Target, human protein Hikeshi (HIKESHI): MFGCLVAGRLVQTAAQQVAEDKFVFDLPDYESINHVVVFMLGTIPFPEGMGGSVYFSYPDSNGMPVWQLLGFVTNGKPSAIFKISGLKSGEGSQHPFGAMNIVRTPSVAQIGISVELLDSMAQQTPVGNAAVSSVDSFTQFTQKMLDNFYNFASSFAVSQAQMTPSPSEMFIPANVVLKWYENFQRRLAQNPLFW

Starting minibinder, 97 residues: SDRERLILLARWAAILLRKALRLARQGNTEEAKELIEKAILYLRRIEKLATTPEEEEIVEQAIEAAQEALQLLEQGKPDEVEEILQEAIELLEELIQ

Predicted complex (target, then binder):
């Protein structure tokens, strides 16, 4: 149903379902995270008249989870980037995740997604610092993701002298990764929304 | 795959029915009926994707339960809808497993 992406990390596609209409992603080491992307997975959108309210939760100084409304994902906006770097000391929002006061790990935050009626979502107000300029922030996030992908993929590059002679084995030359990186950067600079 | 689509449709139908149950408890009968009608559309799509006799029987029972819930709401009996909708939701959870 949903995906969650942090720059420099593997995409999460297996949300924990904590209720029929509520889904959670764990964010270990959340203090190093500045932005998170939440998006719709699969080919079947929200039912008409429904969408998702996206929450961020972190442990406060008393070890209690604090939930903050980041914003929304809808059929009209099926992906969104949220800034979380400024939210780690804010006050909580009203939230539908109940008393999830399980043993708290100080370094783990959560992204919560609650499937709601659009009319109900219209009554909700996100925290003011979570909104991100879609162009500038998306471009910066995308650049960091591309840099991370290039560095990761390059760490697996092997010289021709190190390759095993296996006819069933396939490999990607490192220059192909660089070409992809440069082309994608160029296209983003020309049109940040080309994707 | 058809199985992945069936599971996703079943999850959406279950969410629709759970929200309809909440609306019926609040006395929002017309909104509850609209969500049940949408859920039936999803159940009809599941019916077309079902490949086993077990899946076909489960979705047929879920449709019958949802239609009975609509009739109870039409009759002004929202309190009687809860058990029927909970049964339909449980049937959808079986499809998802």
């Amino acid at each position: 149903m949903f995906g969650c992406l942090v720059a420099g990390r593997l995409v999460q596609t297996a949300a924990q379902q904590v209720a029929e209409d509520k889904f959670v992603f764990d964010l270990p080491d959340y203090e190093s995270i500045n932005h998170v992307v939440v998006f719709m997975l699969g080919t079947i959108p929200f039912p008409e008249g429904m969408g998702g309210s996206v929450y961020f939760s972190y442990p406060d100084s008393n070890g209690m989870p604090v939930w903050q409304l980041l914003g929304f994902v809808t059929n009209g906006k099926p992906s969104a980037i949220f800034k979380i770097s400024g939210l780690k000391s804010g006050e909580g929002s009203q939230h539908p995740f109940g008393a999830m006061n399980i043993v708290r790990t100080p370094s783990v935050a959560q992204i919560g997604i609650s499937v709601e009626l659009l009319d109900s979502m219209a009554q909700q107000t996100p925290v003011g610092n979570a909104a991100v300029s879609s162009v500038d922030s998306f471009t910066q996030f995308t650049q960091k993701m591309l840099d991370n992908f290039y560095n990761f993929a390059s760490s697996f590059a092997v010289s021709q002298a190190q390759m095993t002679p296996s006819p069933s084995e396939m490999f990607i030359p490192a220059n192909v990764v660089l070409k992809w990186y440069e082309n994608f950067q160029r296209r983003l600079a020309q049109n940040p929304l080309f994707w | 795959s058809d199985r992945e689509r069936l599971i996703l449709l079943a999850r959406w139908a279950a969410i629709l029915l759970r929200k309809a149950l909440r609306l019926a408890r609040q006395g929002n009968t017309e909104e509850a009926k609209e969500l049940i009608e949408k859920a039936i559309l999803y159940l009809r799509r599941i019916e077309k994707l079902a490949t086993t006799p077990e899946e076909e029987e489960i979705v047929e029972q879920a449709i019958e339960a949802a239609q009975e819930a609509l009739q109870l709401l039409e009759q002004g009996k929202p309190d009687e809808v809860e058990e029927i909708l909970q049964e339909a939701i449980e049937l959808l959870e079986e499809l998802i497993q």

The site on the target combines a nonpolar patch (M1, M40, I44 through P47, M50, V115 and L117) with acidic loop residues, including E20 and D21. The binder meets it mainly through helix 1: L8, L9, W12, I15 and L16 pack against the surface, while R18 and K19 form salt bridges. Helix 2 adds L35, K38 and Y42.

All structures and binding effects here are computed, not measured, and may be mistaken. Each design is built on and compared with the reference, the best design so far, initially the starting sequence. Replacements are always in the binder.

What happens with R11K and I15M, both in helix 1?

Result: The design is far inferior by the score. In the reference, R11 rests on target M1, and I15 on target E20, D21 and V115. The altered binder cannot be placed reliably, so there are no new contacts to explain the loss.

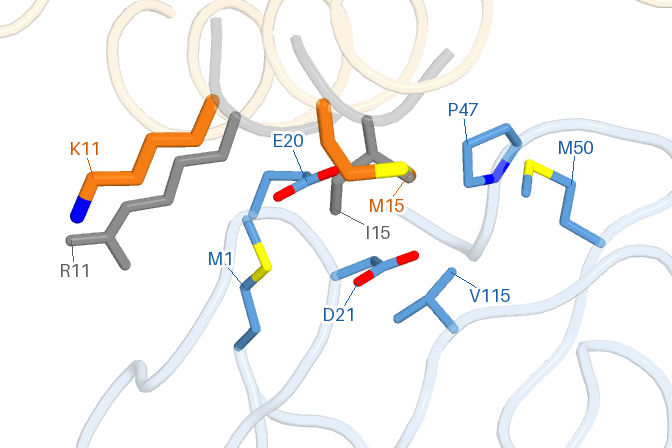
I15M and R11K, with old side chains in gray, new ones in orange, and target M1, E20, D21, P47, M50 and V115 in blue. Dashes in these pictures mark polar contacts in a single prediction; only those that persist from model to model count as bonds in the text.

How does R11K fare alongside K19M?

Result: Slightly superior by the score, this design becomes the reference. K11 keeps the contact with target M1. M19 lies against target L117, giving up lysine's salt bridge to D21 and hydrogen bond to the V115 backbone. Either replacement could account for the gain.

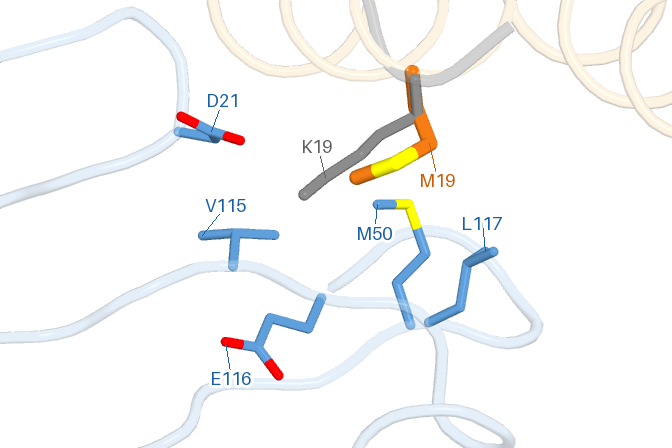
K19M beside target D21, M50, V115, E116 and L117.

What does M19K do together with Y42I in helix 2?

Result: The score is about level, and the reference stays. K19 pairs with target D21 and E116 and regains the V115 hydrogen bond, while I42 touches target P47 as tyrosine does. Binder W12 loses its contacts with target M40 and I44, so gains and losses may cancel.

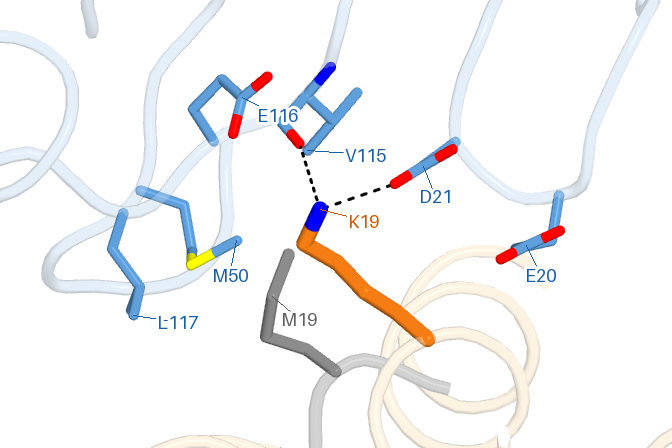
M19K among target E20, D21, M50, V115, E116 and L117.

What if M19K comes with E31K and E34R, two charge reversals in helix 2?

Result: This design roughly ties by the score and is set aside. K19 again trades target L117 for salt bridges to D21 and E116. K31 gains a bridge to target D119, while position 34 has no steady partner before or after. Extra charge pairs need not improve predicted binding.

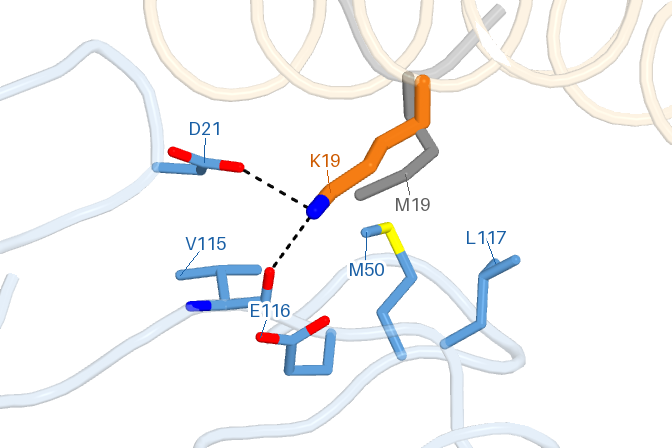
M19K with target D21, M50, V115, E116 and L117.

What is the effect of W12L alone, in helix 1?

Result: By the score it is far inferior, and W12 stays. The tryptophan nestles among target M1, M40, I44, P45, F46, P47 and V115 and hydrogen-bonds to the backbone of I44 and P45. With leucine, no dependable binding arrangement emerges, probably because this smaller side chain can neither cover that surface nor donate a hydrogen bond.

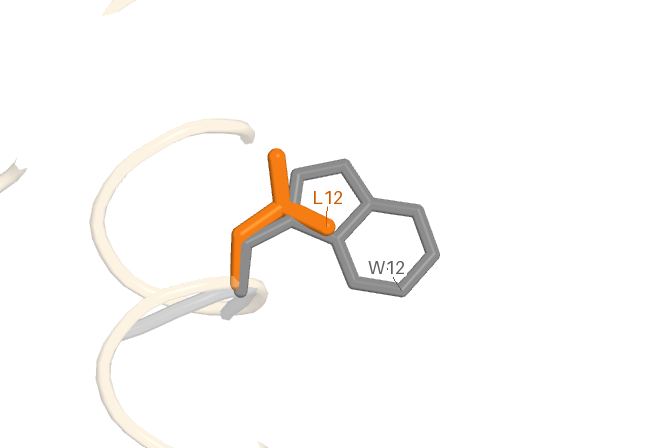
W12L, with the old binder laid onto the new pose and no target residue near enough to draw.

How do L9W in helix 1 and Y42I fare together?

Result: The pair is far inferior by the score. In the reference, L9 contacts target I44 and Y42 contacts target P47; the new binder's placement is uncertain. Since Y42I also appears in a design that holds level, crowding by the bulky W9 is the likelier cause, though it is not tested alone.

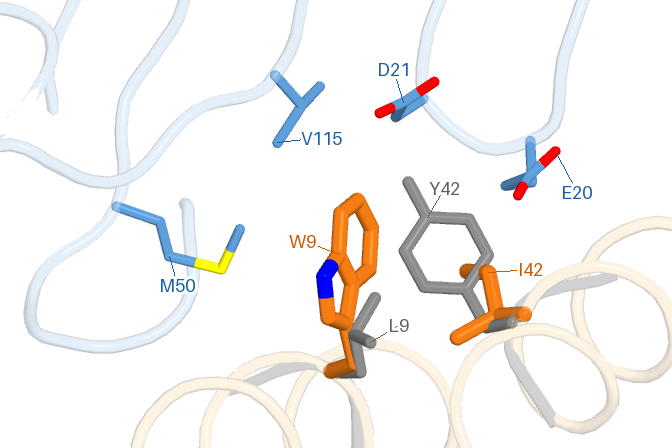
L9W and Y42I, with the old binder laid onto the new pose and target E20, D21, M50 and V115 drawn.

What follows from M19K with R22L, a turn further along helix 1?

Result: The design is superior by the score and becomes the reference. K19 recovers its links to target D21, M50 and V115 and pairs with E116. L22 makes no steady contact, whereas R22 pairs with target D21 but also sits near the target's positive K22. Other designs with M19K only tie, which suggests that removing this arginine helps, perhaps by easing repulsion.

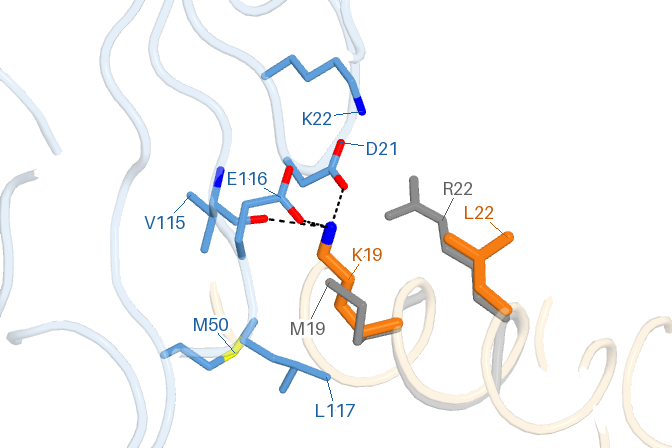
M19K and R22L near target D21, K22, M50, V115, E116 and L117.

What about L22R with L41K and R45I in helix 2?

Result: The score marks this design as far inferior. In the reference, L22 and L41 have no steady target partner, and R45 only grazes target I44. The new complex is too uncertain to interpret, so contacts cannot assign the blame.

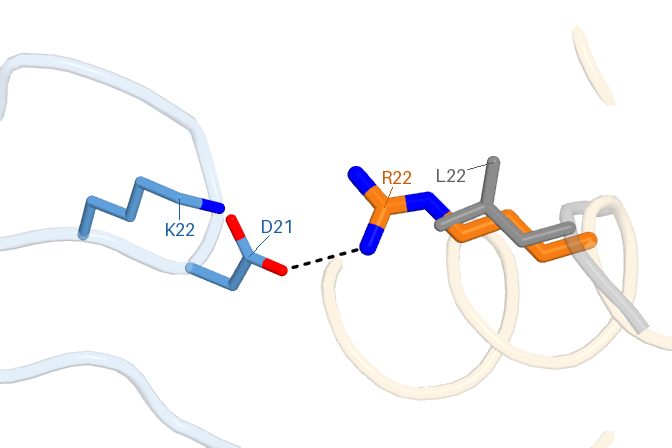
L22R beside target D21 and K22.

How does L22R fare with its neighbor L23Y?

Result: This design is also far inferior by the score. R22 gains salt bridges to target E20 and D21 but approaches target K22. Y23, like leucine, only brushes target L117. Binder I15 and L16 lose target M50, and binder L35 loses L117, so lost nonpolar packing may outweigh the new bridges.

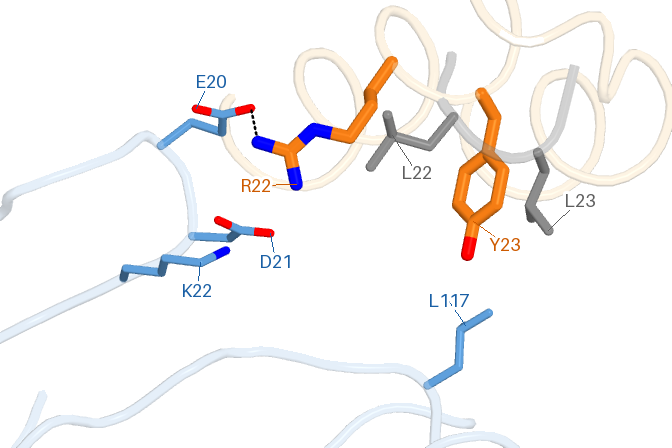
L22R and L23Y with target E20, D21, K22 and L117.

And L22R with Q26L, also in helix 1?

Result: It is inferior by the score, and the reference holds. Neither position has a steady target contact before or after, leaving the drop unexplained. Every design that restores R22 loses ground, though always in company with other replacements.

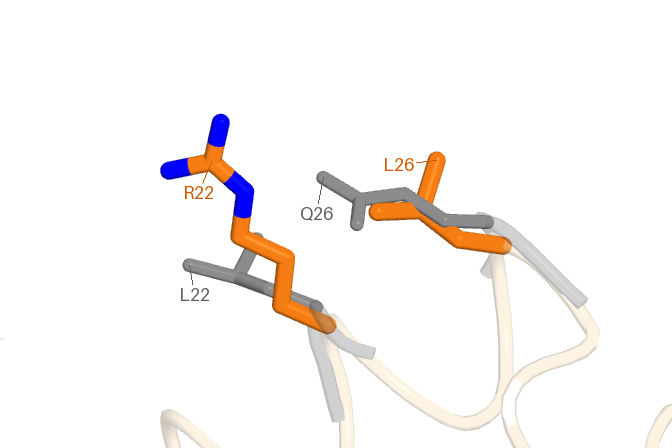
L22R and Q26L, with no target residue near enough to draw.

What comes of combining L8I, L22Q, E31R, L41E and E93K?

Result: Far superior by the score, this design becomes the reference. In helix 4, E93K turns a like-charge encounter with target E20 into a salt bridge, and in helix 2, R31 gains a bridge to target D119. I8 keeps leucine's contacts with target M1 and I44, while Q22 and E41 have no steady partners. Binder R5 now meets target I44, and K11 hydrogen-bonds to target Q17. Better charge matching is a plausible cause, but no replacement is isolated.

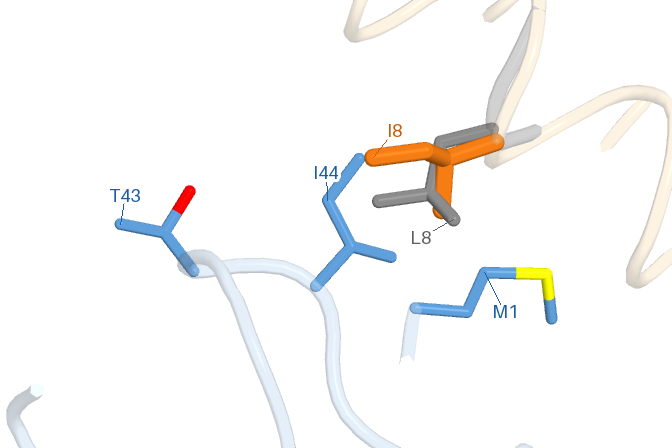
L8I against target M1, T43 and I44.

What do L23M in helix 1 and I96Y in helix 4 do?

Result: The score barely moves, and neither is kept. M23 takes over leucine's contact with target L117, and Y96 skims target Q17 and E20, where isoleucine has no steady contact. The hydrogen bond from binder K11 to Q17 disappears, along with some packing elsewhere.

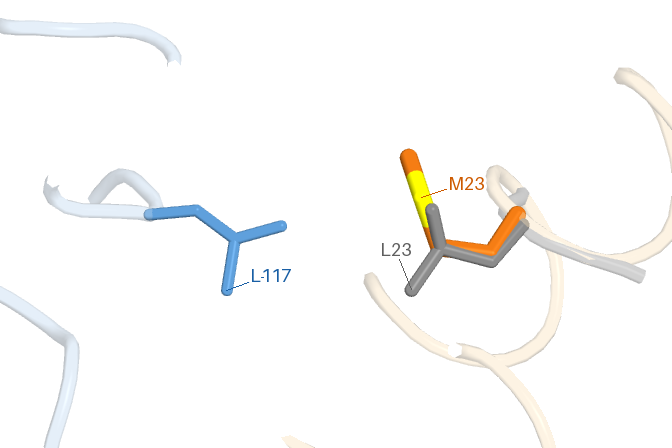
L23M next to target L117.

How does the binder respond to Q22E, E30K and K38R?

Result: It is about even by the score, so the reference stays. In helix 2, R38 keeps lysine's hydrogen bond to the target E48 backbone and adds packing there, while K30 finds no partner. E22 brings a negative charge near target D21, possibly offsetting any benefit.

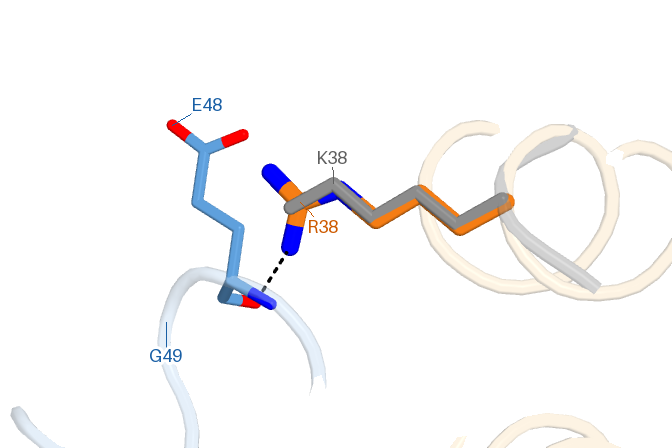
K38R beside target E48 and G49.

What happens when K38M accompanies I96Y?

Result: The design is comparable by the score and is not adopted. M38 exchanges the backbone hydrogen bond for packing against target P47 and E48, and Y96 settles on target Q17. Losses elsewhere, including the bridge from binder R31 to target D119, may balance these additions.

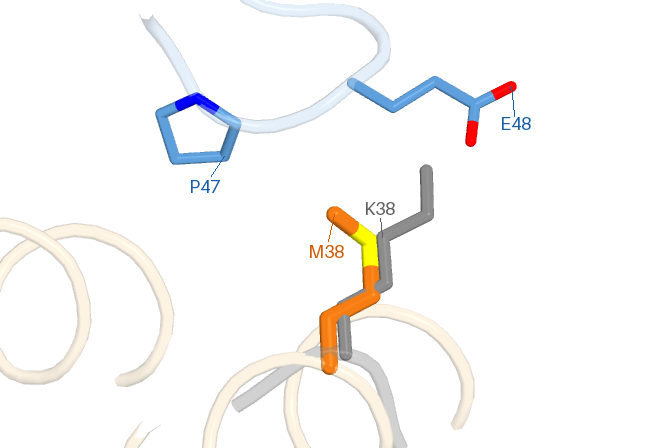
K38M against target P47 and E48.

What about Q26R with I96Y?

Result: Again the score is essentially unchanged, as is the reference. R26, like glutamine, has no steady target contact. Y96 makes only glancing contact with target Q17 and E20, while binder K11 loses its hydrogen bond to Q17.

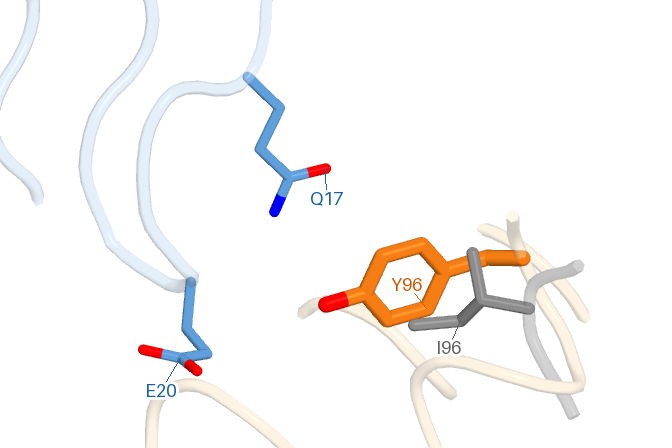
I96Y near target Q17 and E20.

How do R5A, L23F and E34R fare?

Result: They leave the design about level by the score and are not carried forward. In helix 1, the short A5 gives up most of arginine's contact with target I44, and F23 covers target L117 as leucine does. R34 remains unpartnered. These positions appear fairly tolerant, at least in combination.

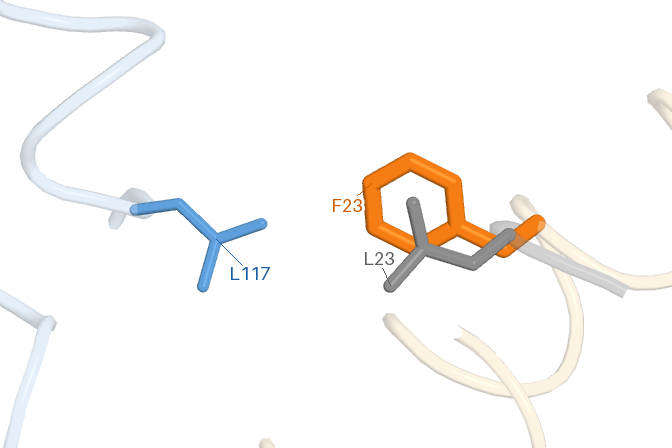
L23F next to target L117.

What is the effect of Q26K, K38M and I96Y together?

Result: The design is slightly superior by the score and becomes the reference. M38 again swaps a hydrogen bond for packing on target P47 and E48, and Y96 lightly touches target Q17 and E20. Only Q26K separates this design from the earlier tie with K38M and I96Y. Yet K26 has no steady target partner, so no direct contact explains the small edge.

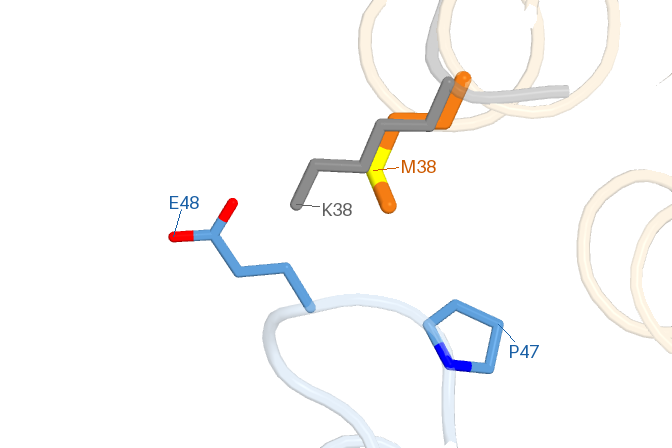
K38M with target P47 and E48.

What do two aromatic replacements in helix 1, I8F and R18Y, do?

Result: The score is about the same, and the reference stays. F8 keeps target M1 and I44 and also reaches target L41 and T43. Y18 lies against target E20 and D21 but forfeits arginine's salt bridge to E20. Broader packing may just compensate for the lost charge pair.

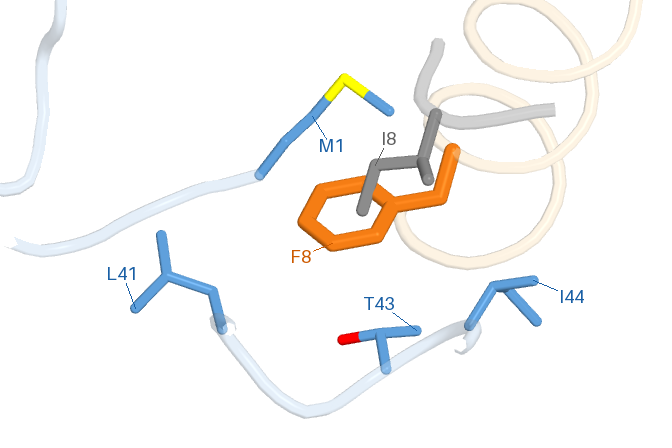
I8F among target M1, L41, T43 and I44.

The best design overall carries L8I, R11K, R22Q, Q26K, E31R, K38M, L41E, E93K and I96Y. It is far superior to the start by the score, and its interface is predicted with confidence.

Its sequence: SDRERLIILAKWAAILLRKALQLARKGNTERAKELIEMAIEYLRRIEKLATTPEEEEIVEQAIEAAQEALQLLEQGKPDEVEEILQEAIELLKELYQ

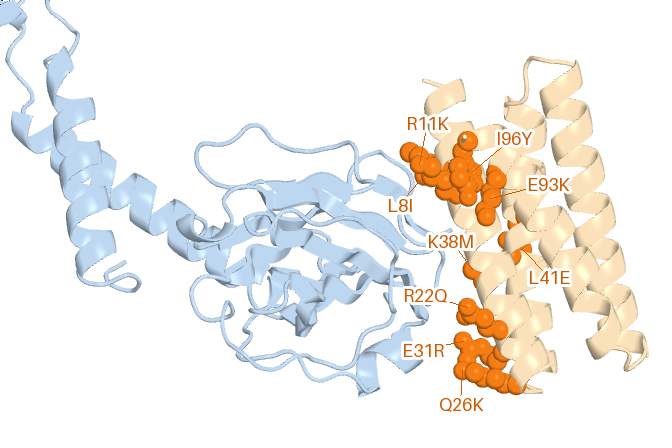
The whole final complex, with the target in pale blue, the binder in pale orange and side chains that differ from the start as orange spheres.

The predictions favor a binder anchored by tryptophan at position 12, which both covers the target's nonpolar patch and hydrogen-bonds to the backbone of its I44 and P45. Around it they favor hydrophobic side chains: I8 and L9 against target I44, I15 and L16 against target M50, L23 and L35 against target L117, and M38 and Y42 against target P47. Positions 8, 23 and 38 accept some variety.

Facing the acidic residues, the favored designs carry positive charges: R18 and K93 for target E20, and K19 for target D21 and the V115 backbone. Binder R31 can pair with target D119, though that bridge is not among the final design's steady contacts. Position 22, near the target's own K22, is the exception, where neutral leucine or glutamine is favored over arginine.

The predictions argue most directly against shrinking W12 to leucine. They also give reason for caution with L9W, I15M, L23Y, L41K and R45I, each seen only in a combination that is far inferior by the score.